# A nanobody against a bacterial SMI1/KNR4 family protein

The starting design is a nanobody that meets its target, a bacterial SMI1/KNR4 family protein, with all three CDR loops and part of its framework.

Target sequence: MSNIVDKIKSIKDVSAIKGCTTAQIREAQESLDLVFPDEYIEYVKAFGCIDFGSTEWTGLNIQGRLNTVTATQQEKNVNNAFPKKSFVLEDLAIDAKKIVVDEDGKVYLLQYEKISPLCDSITEYLDMCIKKNR

Starting nanobody: DVQLVESGGGVVQPGGSLRLSCVASGYTGRFYRMGWYRQAPGKEREKVAHIFKDGIIFYADSAKGRFTISRDESKNTVYLQMNSLRPEDTAAYYCRAEISLYGDGYWGQGTLVTVSS

The two are predicted to dock like this:
């Protein structure tokens, strides 16, 4: 049983859309030229996209600003420092801060042209989001 | 000063339907996020659904498949259509509106929904 899926289900006042299909995952990976880490695949298959409190994650099976491909391509188009083989998980909507994840599931803070390590997994980042919303 | 006024609550039998409305006044822009929460007796207030300024809609698990949130763009009004109501949907239903992601939220005074035979 997936640790990230169970953890998300337990979040007070989490909301979601409908989980995405395997085809949608493959299409997104092709569009971004990357392989999603396992935790991200499990998350989008179960929920599509989530929010709770001030946390609004990107996902799949959705169009617009929260679509992972759209959010990532928009940032790549305006930011030459965007790291290779990475995608946007969250736009914090303050001070140009974006949360970016690589193929290994490592999480970074992208702010303007600066890239800083933040934590080692999407689950660890979820824990930070839960604490922030308490 | 922002005010939210809910309406449409009442007493209904199991399997019935109700449509809640929330009208916002005192703000001329579009809210970043508007939605519904509910609080059953002896329980914590919980999210039901919300709609973002850009039209994205999210539901809590308890609402999926039975409840529909919608918005009247011209009136700063949000609706909750509740179908297939069950006794466990009995609660006070509150409207919430937020001007921004990190800004203060506003609450209505609530409208009571009672589902009983």
């Amino acid at each position: 049983m997936s640790n990230i899926v169970d953890k998300i289900k337990s979040i007070k006042d989490v909301s979601a859309i409908k989980g995405c299909t395997t085809a949608q995952i493959r299409e997104a990976q092709e569009s971004l030229d990357l392989v999603f880490p396992d935790e991200y695949i499990e998350y989008v298959k179960a929920f599509g996209c989530i929010d709770f409190g001030s946390t609004e994650w990107t996902g799949l099976n959705i169009q617009g600003r929260l679509n992972t491909v759209t959010a990532t391509q928009q940032e790549k188009n305006v930011n030459n420092a965007f790291p290779k083989k990475s995608f946007v998980l969250e736009d914090l909507a303050i001070d140009a801060k974006k949360i970016v994840v690589d193929e290994d599931g490592k999480v970074y803070l992208l702010q303007y042209e600066k890239i800083s390590p933040l934590c080692d997994s999407i689950t660890e980042y979820l824990d930070m989001c839960i604490k922030k919303n308490r | 000063d922002v005010q939210l006024v809910e309406s449409g609550g009442g007493v209904v039998q199991p399997g019935g339907s109700l449509r809640l409305s929330c009208v916002a006044s005192g703000y001329t822009g579009r809210f970043y996020r508007m939605g519904w929460y509910r609080q059953a007796p002896g329980k914590e207030r919980e999210k039901v659904a919300h709609i973002f300024k850009d039209g994205i809609i999210f539901y809590a698990d308890s609402a999926k498949g039975r409840f529909t949130i919608s918005r009247d763009e011209s009136k700063n009004t949000v609706y909750l259509q509740m179908n297939s109501l069950r006794p466990e949907d009995t609660a006070a239903y509150y409207c919430r509106a937020e001007i921004s992601l990190y800004g203060d939220g506003y609450w209505g005074q609530g409208t009571l929904v009672t589902v009983s035979s």

Residues are numbered sequentially along each chain, without an antibody numbering scheme. The structures and binding effects described here are a prediction model's best guesses, and none has been measured.

The binder's CDR1 and CDR2 face the target's acidic Asp51 and Glu56, and CDR2 also covers its Ser15 to Ile17 loop. CDR3 lies by the target's Ser54 and Leu92, while the framework reaches its Lys12 and Asp13. Each round mutates the incumbent, the best design so far, and is judged against it.

## The CDR2 and CDR3 surfaces

Round 1 combines I57L and Y102K. The binder's Ile57 only grazes the target's Ile17, while its Tyr102 rests against the target's Ser54 and hydrogen-bonds to the backbone of Leu92. Do these mutations reduce the predicted hold on the target?

Yes, the predicted hold is greatly reduced, and the model cannot place the binder reliably. Losing the tyrosine's ring and hydroxyl is a plausible cause, though I57L may contribute.

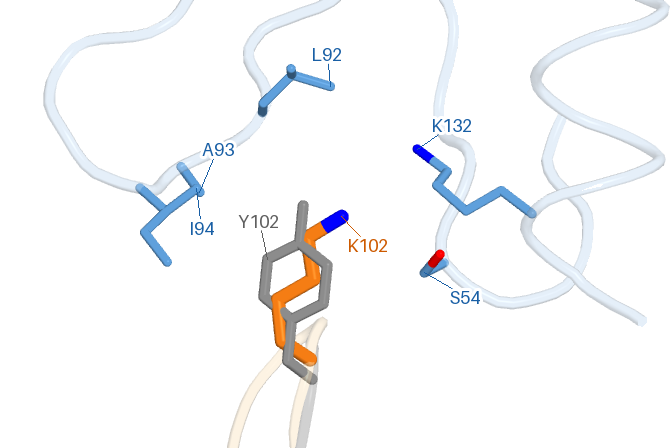
Y102K near the target's Ser54, Leu92 and Ile94, with the old side chain gray, the new one orange and target residues blue. The close-ups each come from a single predicted structure, whose polar contacts are dashed; the text goes by what most predictions agree on, which may be fewer bonds.

Round 2 makes D54P in CDR2, where the binder's Asp54 forms a salt bridge with the target's Arg65. Is this variant predicted to bind worse than the incumbent?

Yes, far worse, with no dependable arrangement of the complex. Proline removes the negative charge and restricts the backbone, and either could be responsible.

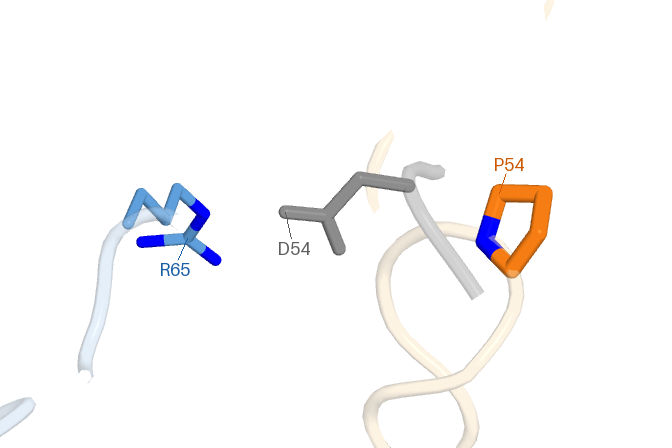
D54P beside the target's Arg65, with the variant laid onto the earlier design's pose.

Round 3 pairs F52E with I57V. The binder's Phe52 lies against the target's Glu56, and its Ile57 brushes the target's Ile17. Does the pair leave predicted affinity intact?

No, predicted affinity drops sharply, and the binder's position becomes uncertain. A glutamate beside the target's acids would probably be repelled, although the two mutations cannot be separated.

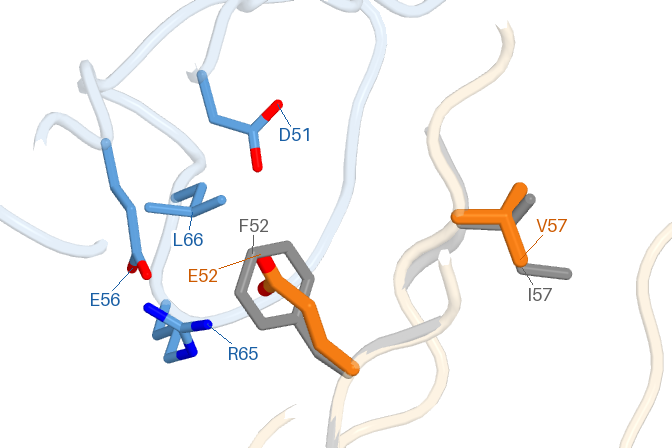
F52E and I57V, laid onto the earlier pose, with the target's Asp51, Glu56, Arg65 and Leu66.

Round 4 makes E98D and I99E at CDR3 positions that have no lasting contact with the target. Is that good or bad for predicted binding?

Neither: the prediction is about the same, and the incumbent stays. The new side chains also remain clear of the target, which may explain the tolerance. Elsewhere, the binder's Asp54 nestles against the target's Arg65, and its Arg33 loses a salt bridge to the target's Asp51.

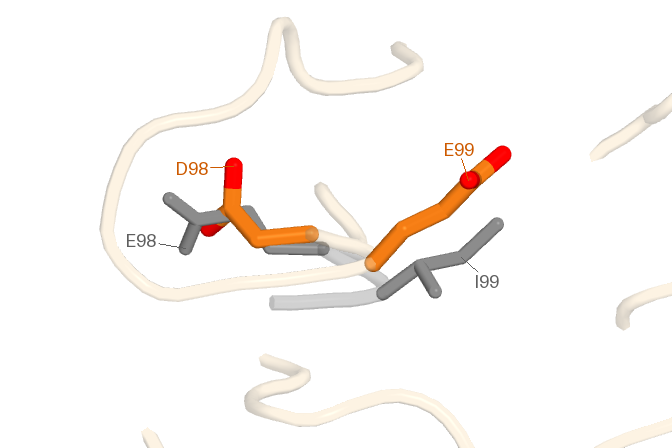
E98D and I99E, with no target residue close enough to draw.

Round 5 combines D54S and Y102Q. The binder's Asp54 pairs with the target's Arg65, and its Tyr102 touches the target's Ser54 and Leu92. Is the variant expected to bind less or more avidly?

Much less avidly, by prediction, and no trustworthy complex emerges. Both replacements can form hydrogen bonds, but serine lacks the charge and glutamine the ring. Either loss might matter.

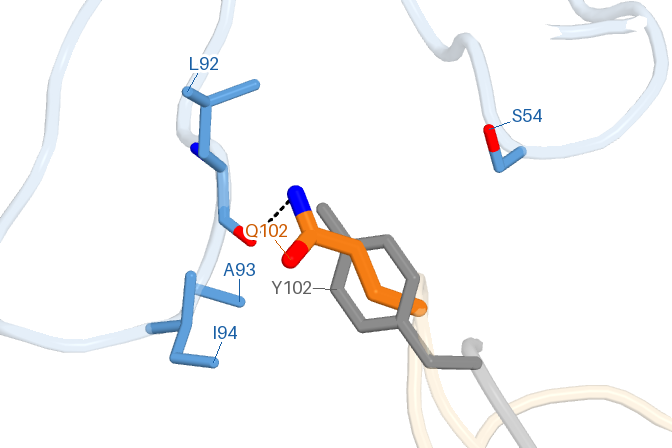
Y102Q with the target's Ser54, Leu92, Ala93 and Ile94.

Round 6 makes I99E and D104P in CDR3, where neither Ile99 nor Asp104 steadily touches the target. Could this cost the binder some of its predicted grip?

No, the predicted grip tightens, and this variant becomes the incumbent. Neither new residue engages the target, and the binder's Glu44 loses its close packing with the target's Lys12, so the contacts do not explain the gain. Proline might steady the loop, and I99E gave no gain alongside E98D, but neither mutation is tested alone.

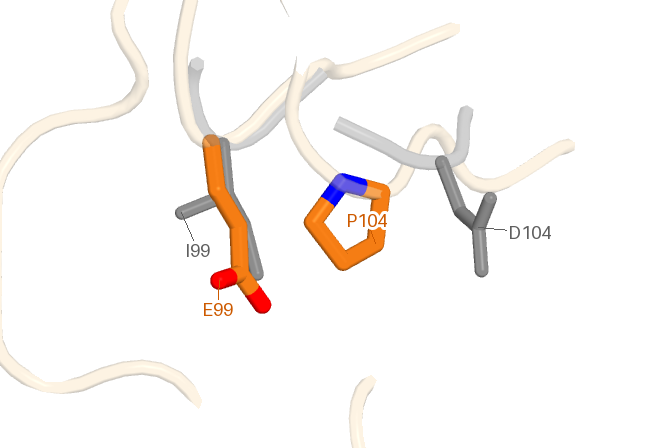
I99E and D104P, with no target residue near enough to be shown.

## The aromatic residues of CDR2

Round 7 applies F52L and F58W to the incumbent, which now carries Glu99 and Pro104. The binder's Phe52 leans on the target's Glu56. Its Phe58 sits among the target's Ser15, Ala16, Ile17, Cys49, Ile50, Asp51 and Leu66. Do these mutations reduce the predicted hold?

Yes, it is greatly reduced in the model, which finds no convincing placement. Tryptophan may be too bulky for this enclosed spot, or leucine may be a poor substitute for the flat ring at position 52.

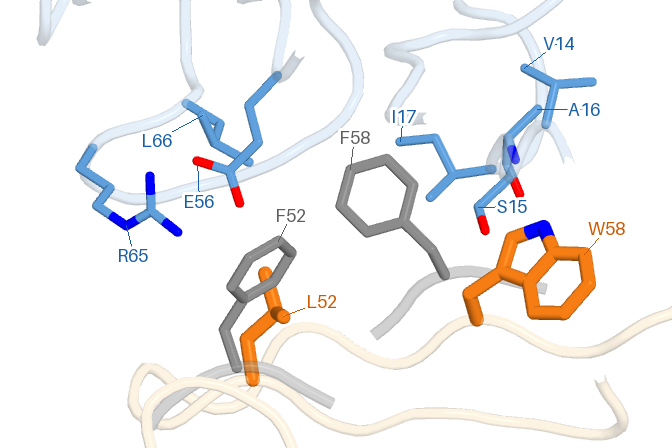
F58W and F52L with the target's Val14 to Ile17, Glu56, Arg65 and Leu66.

Round 8 pairs F52L with F58Y, again changing the ring against the target's Glu56 and the ring between its Ser15 loop and Cys49 to Asp51. Is this variant predicted to bind worse than the incumbent?

Yes, far worse, and its position is unresolved. Tyrosine's hydroxyl may lack room, but F52L is shared with the previous round and could account for both results.

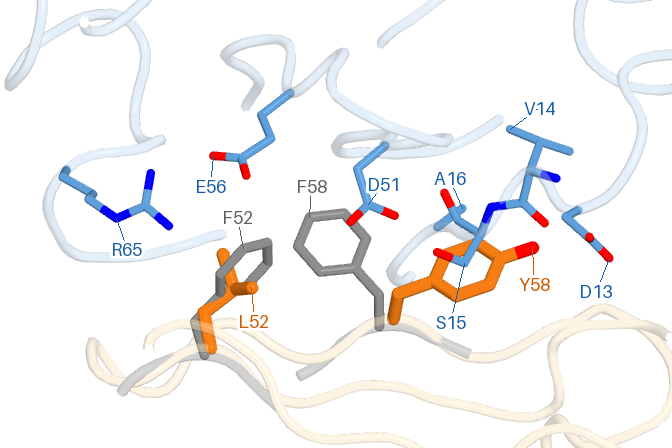
F58Y and F52L, laid onto the earlier pose, with the target's Asp13 to Ala16, Asp51, Glu56 and Arg65.

## Around the target's Asp51 and Glu56

Round 9 makes L101D in CDR3, where the binder's Leu101 touches the target's Ser54 and Glu56. Does this leave predicted affinity intact?

No, predicted affinity drops. The new aspartate still meets the target's Ser54 but brings a negative charge close to its Glu56, making repulsion the likely reason. The binder's Tyr102 also slips off the target's Ser54, while its Glu44 regains packing with the target's Lys12.

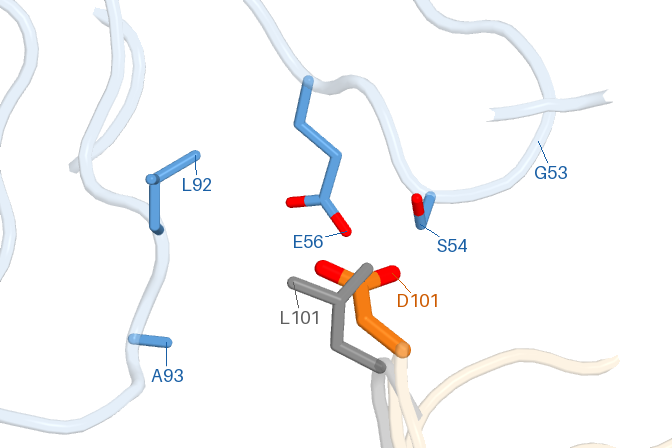
L101D with the target's Gly53, Ser54, Glu56, Leu92 and Ala93.

Round 10 combines Y32S and H50N. The binder's Tyr32 lies against the target's Glu56 and hydrogen-bonds to it, and its His50 hydrogen-bonds to the target's Asp51. Is this good or bad for predicted binding?

Bad: the variant is predicted to bind worse. Asn50 keeps the hydrogen bond, and the binder's Lys47 and Phe52 gain contacts with the target's Asp51. However, Ser32 no longer reaches the target, and the binder's Arg33 loses its salt bridge to Glu56. This points toward Y32S without isolating it.

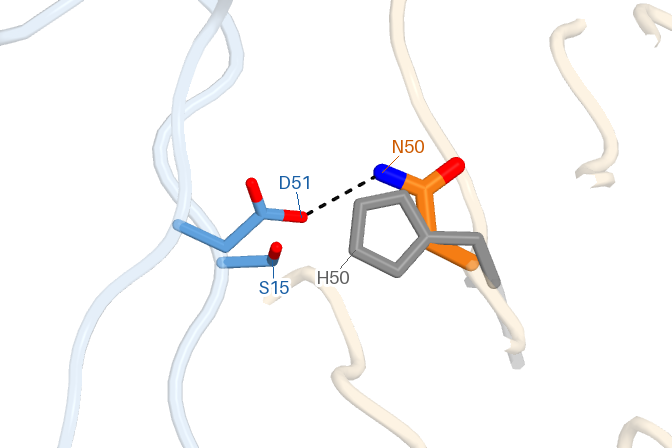
H50N with the target's Ser15 and Asp51.

Round 11 makes H50Y alone, replacing the histidine that hydrogen-bonds to the target's Asp51. Is the variant expected to bind less or more avidly?

Far less avidly, the model predicts. Tyr50 only skims the target's Asp51, and the binder's Tyr59 and Lys64 lose their contacts with the target's Ala16. Added packing at the target's Lys12 and Leu92 does not compensate. Since compact asparagine kept the hydrogen bond, tyrosine is probably too long and shifts the binder.

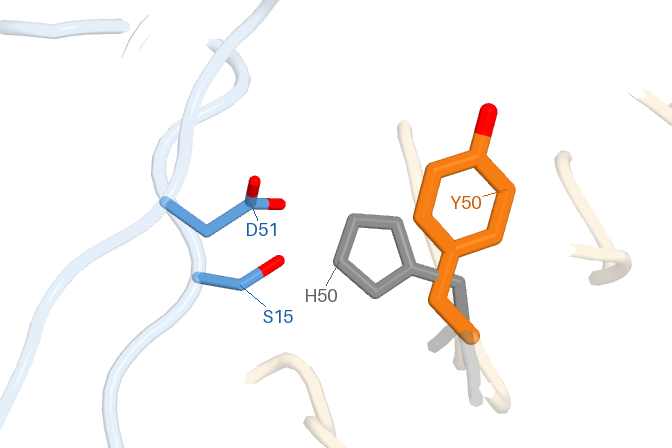
H50Y with the target's Ser15 and Asp51.

Round 12 makes F52N alone, exchanging the ring that rests on the target's Glu56. Could this cost the binder some of its predicted grip?

Yes, the predicted grip loosens greatly. Asn52 makes only glancing contact with the target's Glu56 and Arg65. The binder's His50 gains packing with the target's Asp51, but its Arg33 loses the salt bridge to Glu56. The ring may both cover this surface and help position the arginine, which also fits the results with glutamate and leucine here.

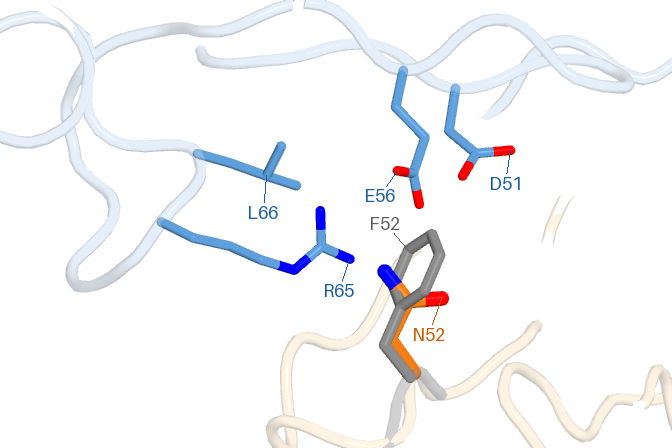
F52N with the target's Asp51, Glu56, Arg65 and Leu66.

## Along the target's Ser15 loop and Leu66

Round 13 combines I56N and F58I. The binder's Ile56 lies against the target's Ile62 and Leu66, and its Phe58 spans from the target's Ser15 loop to Leu66. Do these mutations reduce the predicted hold?

Yes, by a large margin, and the model settles on no clear complex. Asparagine would put a polar group against a greasy patch, while isoleucine, branched near the backbone, may fit poorly at position 58.

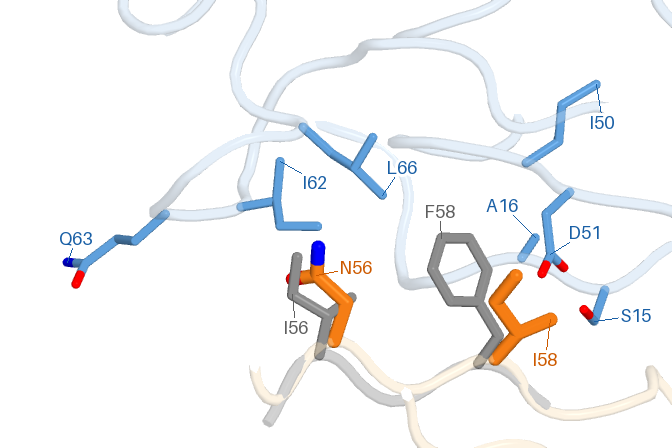
F58I and I56N, laid onto the earlier pose, with the target's Ser15, Ala16, Ile50, Asp51, Ile62 and Leu66.

Round 14 pairs D54L with F58I. The binder's Asp54 is the partner of the target's Arg65, and its Phe58 fills the space by the target's Ala16 and Cys49. Is this variant predicted to bind worse than the incumbent?

Yes, far worse, again without a reliable placement. F58I may be at fault, but leucine also removes the charge at position 54, as proline and serine did with similar results.

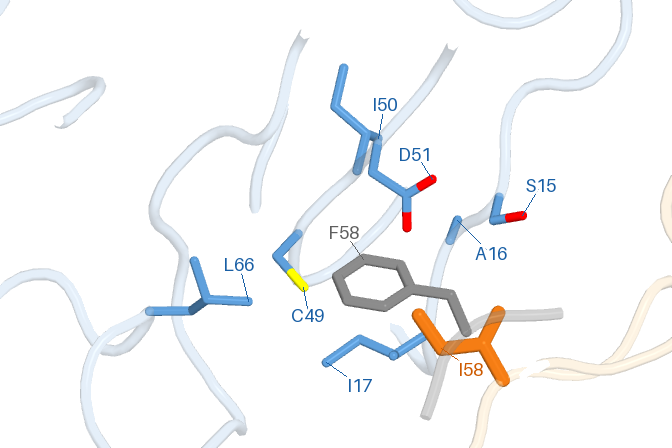
F58I with the target's Ser15 to Ile17, Cys49 to Asp51 and Leu66.

Round 15 makes F58T and Y102W. The binder's Phe58 adjoins the target's Ser15 loop and Cys49 to Asp51. In this incumbent, its Tyr102 touches the target's Ser54 and Ile94 and hydrogen-bonds to the backbone of Leu92. Does the pair leave predicted affinity intact?

No, predicted affinity falls steeply, and the docking is uncertain. Threonine may leave a gap, and tryptophan lacks tyrosine's hydroxyl. Their shares of the loss are unknown.

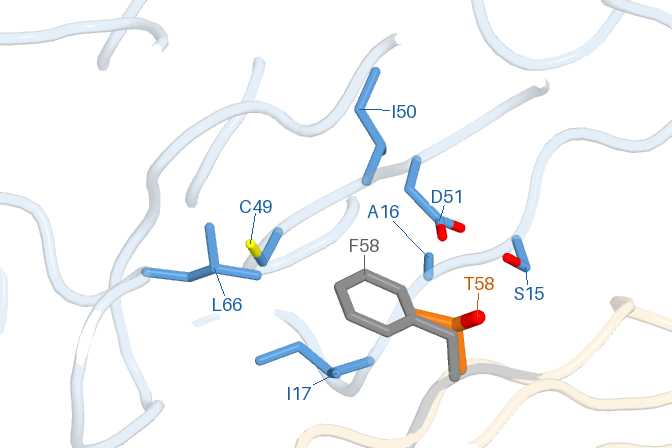
F58T, laid onto the earlier pose, with the target's Ser15 to Ile17, Cys49 to Asp51 and Leu66.

## CDR1 and CDR2 along the target's Cys49 to Glu56

Round 16 combines Y32F and R33L. The binder's Tyr32 hydrogen-bonds to the target's Glu56. Its Arg33 forms salt bridges with the target's Asp51 and Glu56 and a hydrogen bond to the backbone of Gly53. Is this good or bad for predicted binding?

Very bad, according to the model, which cannot seat the binder with confidence. Both replacements are nonpolar, probably leaving the target's acids short of partners.

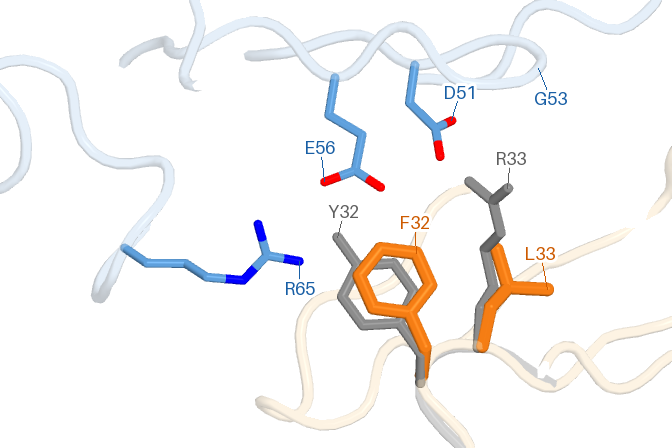
Y32F and R33L, laid onto the earlier pose, with the target's Asp51, Gly53, Glu56 and Arg65.

Round 17 pairs R33K with F52P. The binder's Arg33 links the target's Asp51, Gly53 and Glu56, and its Phe52 covers that same glutamate. Is the variant expected to bind less or more avidly?

Much less avidly in the prediction, with no credible arrangement. Lysine keeps the charge but lacks arginine's broad hydrogen-bonding tip. Proline removes the ring and may distort CDR2, so lysine's own effect remains open.

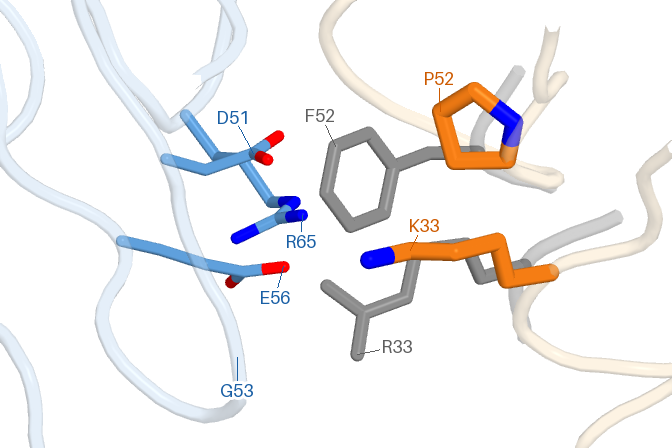
R33K and F52P with the target's Asp51, Gly53, Glu56 and Arg65.

Round 18 makes F58M alone, replacing the ring that touches the target's Ser15 to Ile17, Cys49 to Asp51 and Leu66. Could this cost the binder some of its predicted grip?

No, the predicted grip tightens, and the mutation is kept. Met58 touches a smaller patch, the target's Ser15, Ala16 and Cys49, while the binder's Phe52 gains contact with the target's Asp51. A slim, flexible side chain may let the surfaces settle together more comfortably. The bulky and branched replacements fit that reading, though each came with a second mutation.

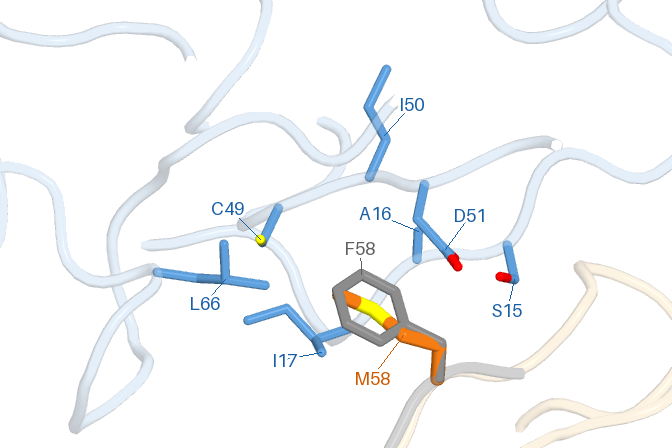
F58M with the target's Ser15 to Ile17, Cys49 to Asp51 and Leu66.

## The resulting design

The best design overall carries F58M, I99E and D104P. It is predicted to bind far better than the start, with a confidently modelled interface.

Final nanobody: DVQLVESGGGVVQPGGSLRLSCVASGYTGRFYRMGWYRQAPGKEREKVAHIFKDGIIMYADSAKGRFTISRDESKNTVYLQMNSLRPEDTAAYYCRAEESLYGPGYWGQGTLVTVSS

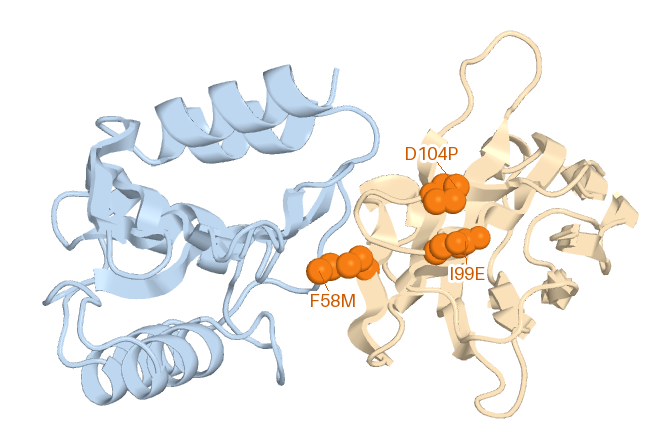
The final complex, with the target pale blue, the binder pale orange and the side chains that differ from the start as orange spheres.

## What this target wants from a binder

The predictions favor surrounding the target's Asp51 and Glu56 with positive charge and hydrogen-bond donors, here the binder's Tyr32, Arg33, Lys47 and compact His50. They also favor an aromatic ring at position 52 and an uncharged, greasy residue at 101.

At binder position 58, methionine is preferred to phenylalanine. The modelled interface also uses an acid at 54 for the target's Arg65, a hydrophobic side chain at 56 for its Ile62 and Leu66, and tyrosine at 102 for its Leu92 backbone, though the evidence for these comes mostly from paired mutations. The binder's Glu44, Arg45, Tyr59 and Lys64 hold the target's Lys12 to Ile17 stretch but are untested. Away from the contacts, Glu99 and Pro104 are favored as a pair.

The predictions argue against adding an acid near the target's Glu56, and against tyrosine at binder position 50, a small polar residue at 52 or proline at 54. Less directly, they discourage stripping the polar groups from positions 32 and 33, or placing larger rings or branched side chains at 58.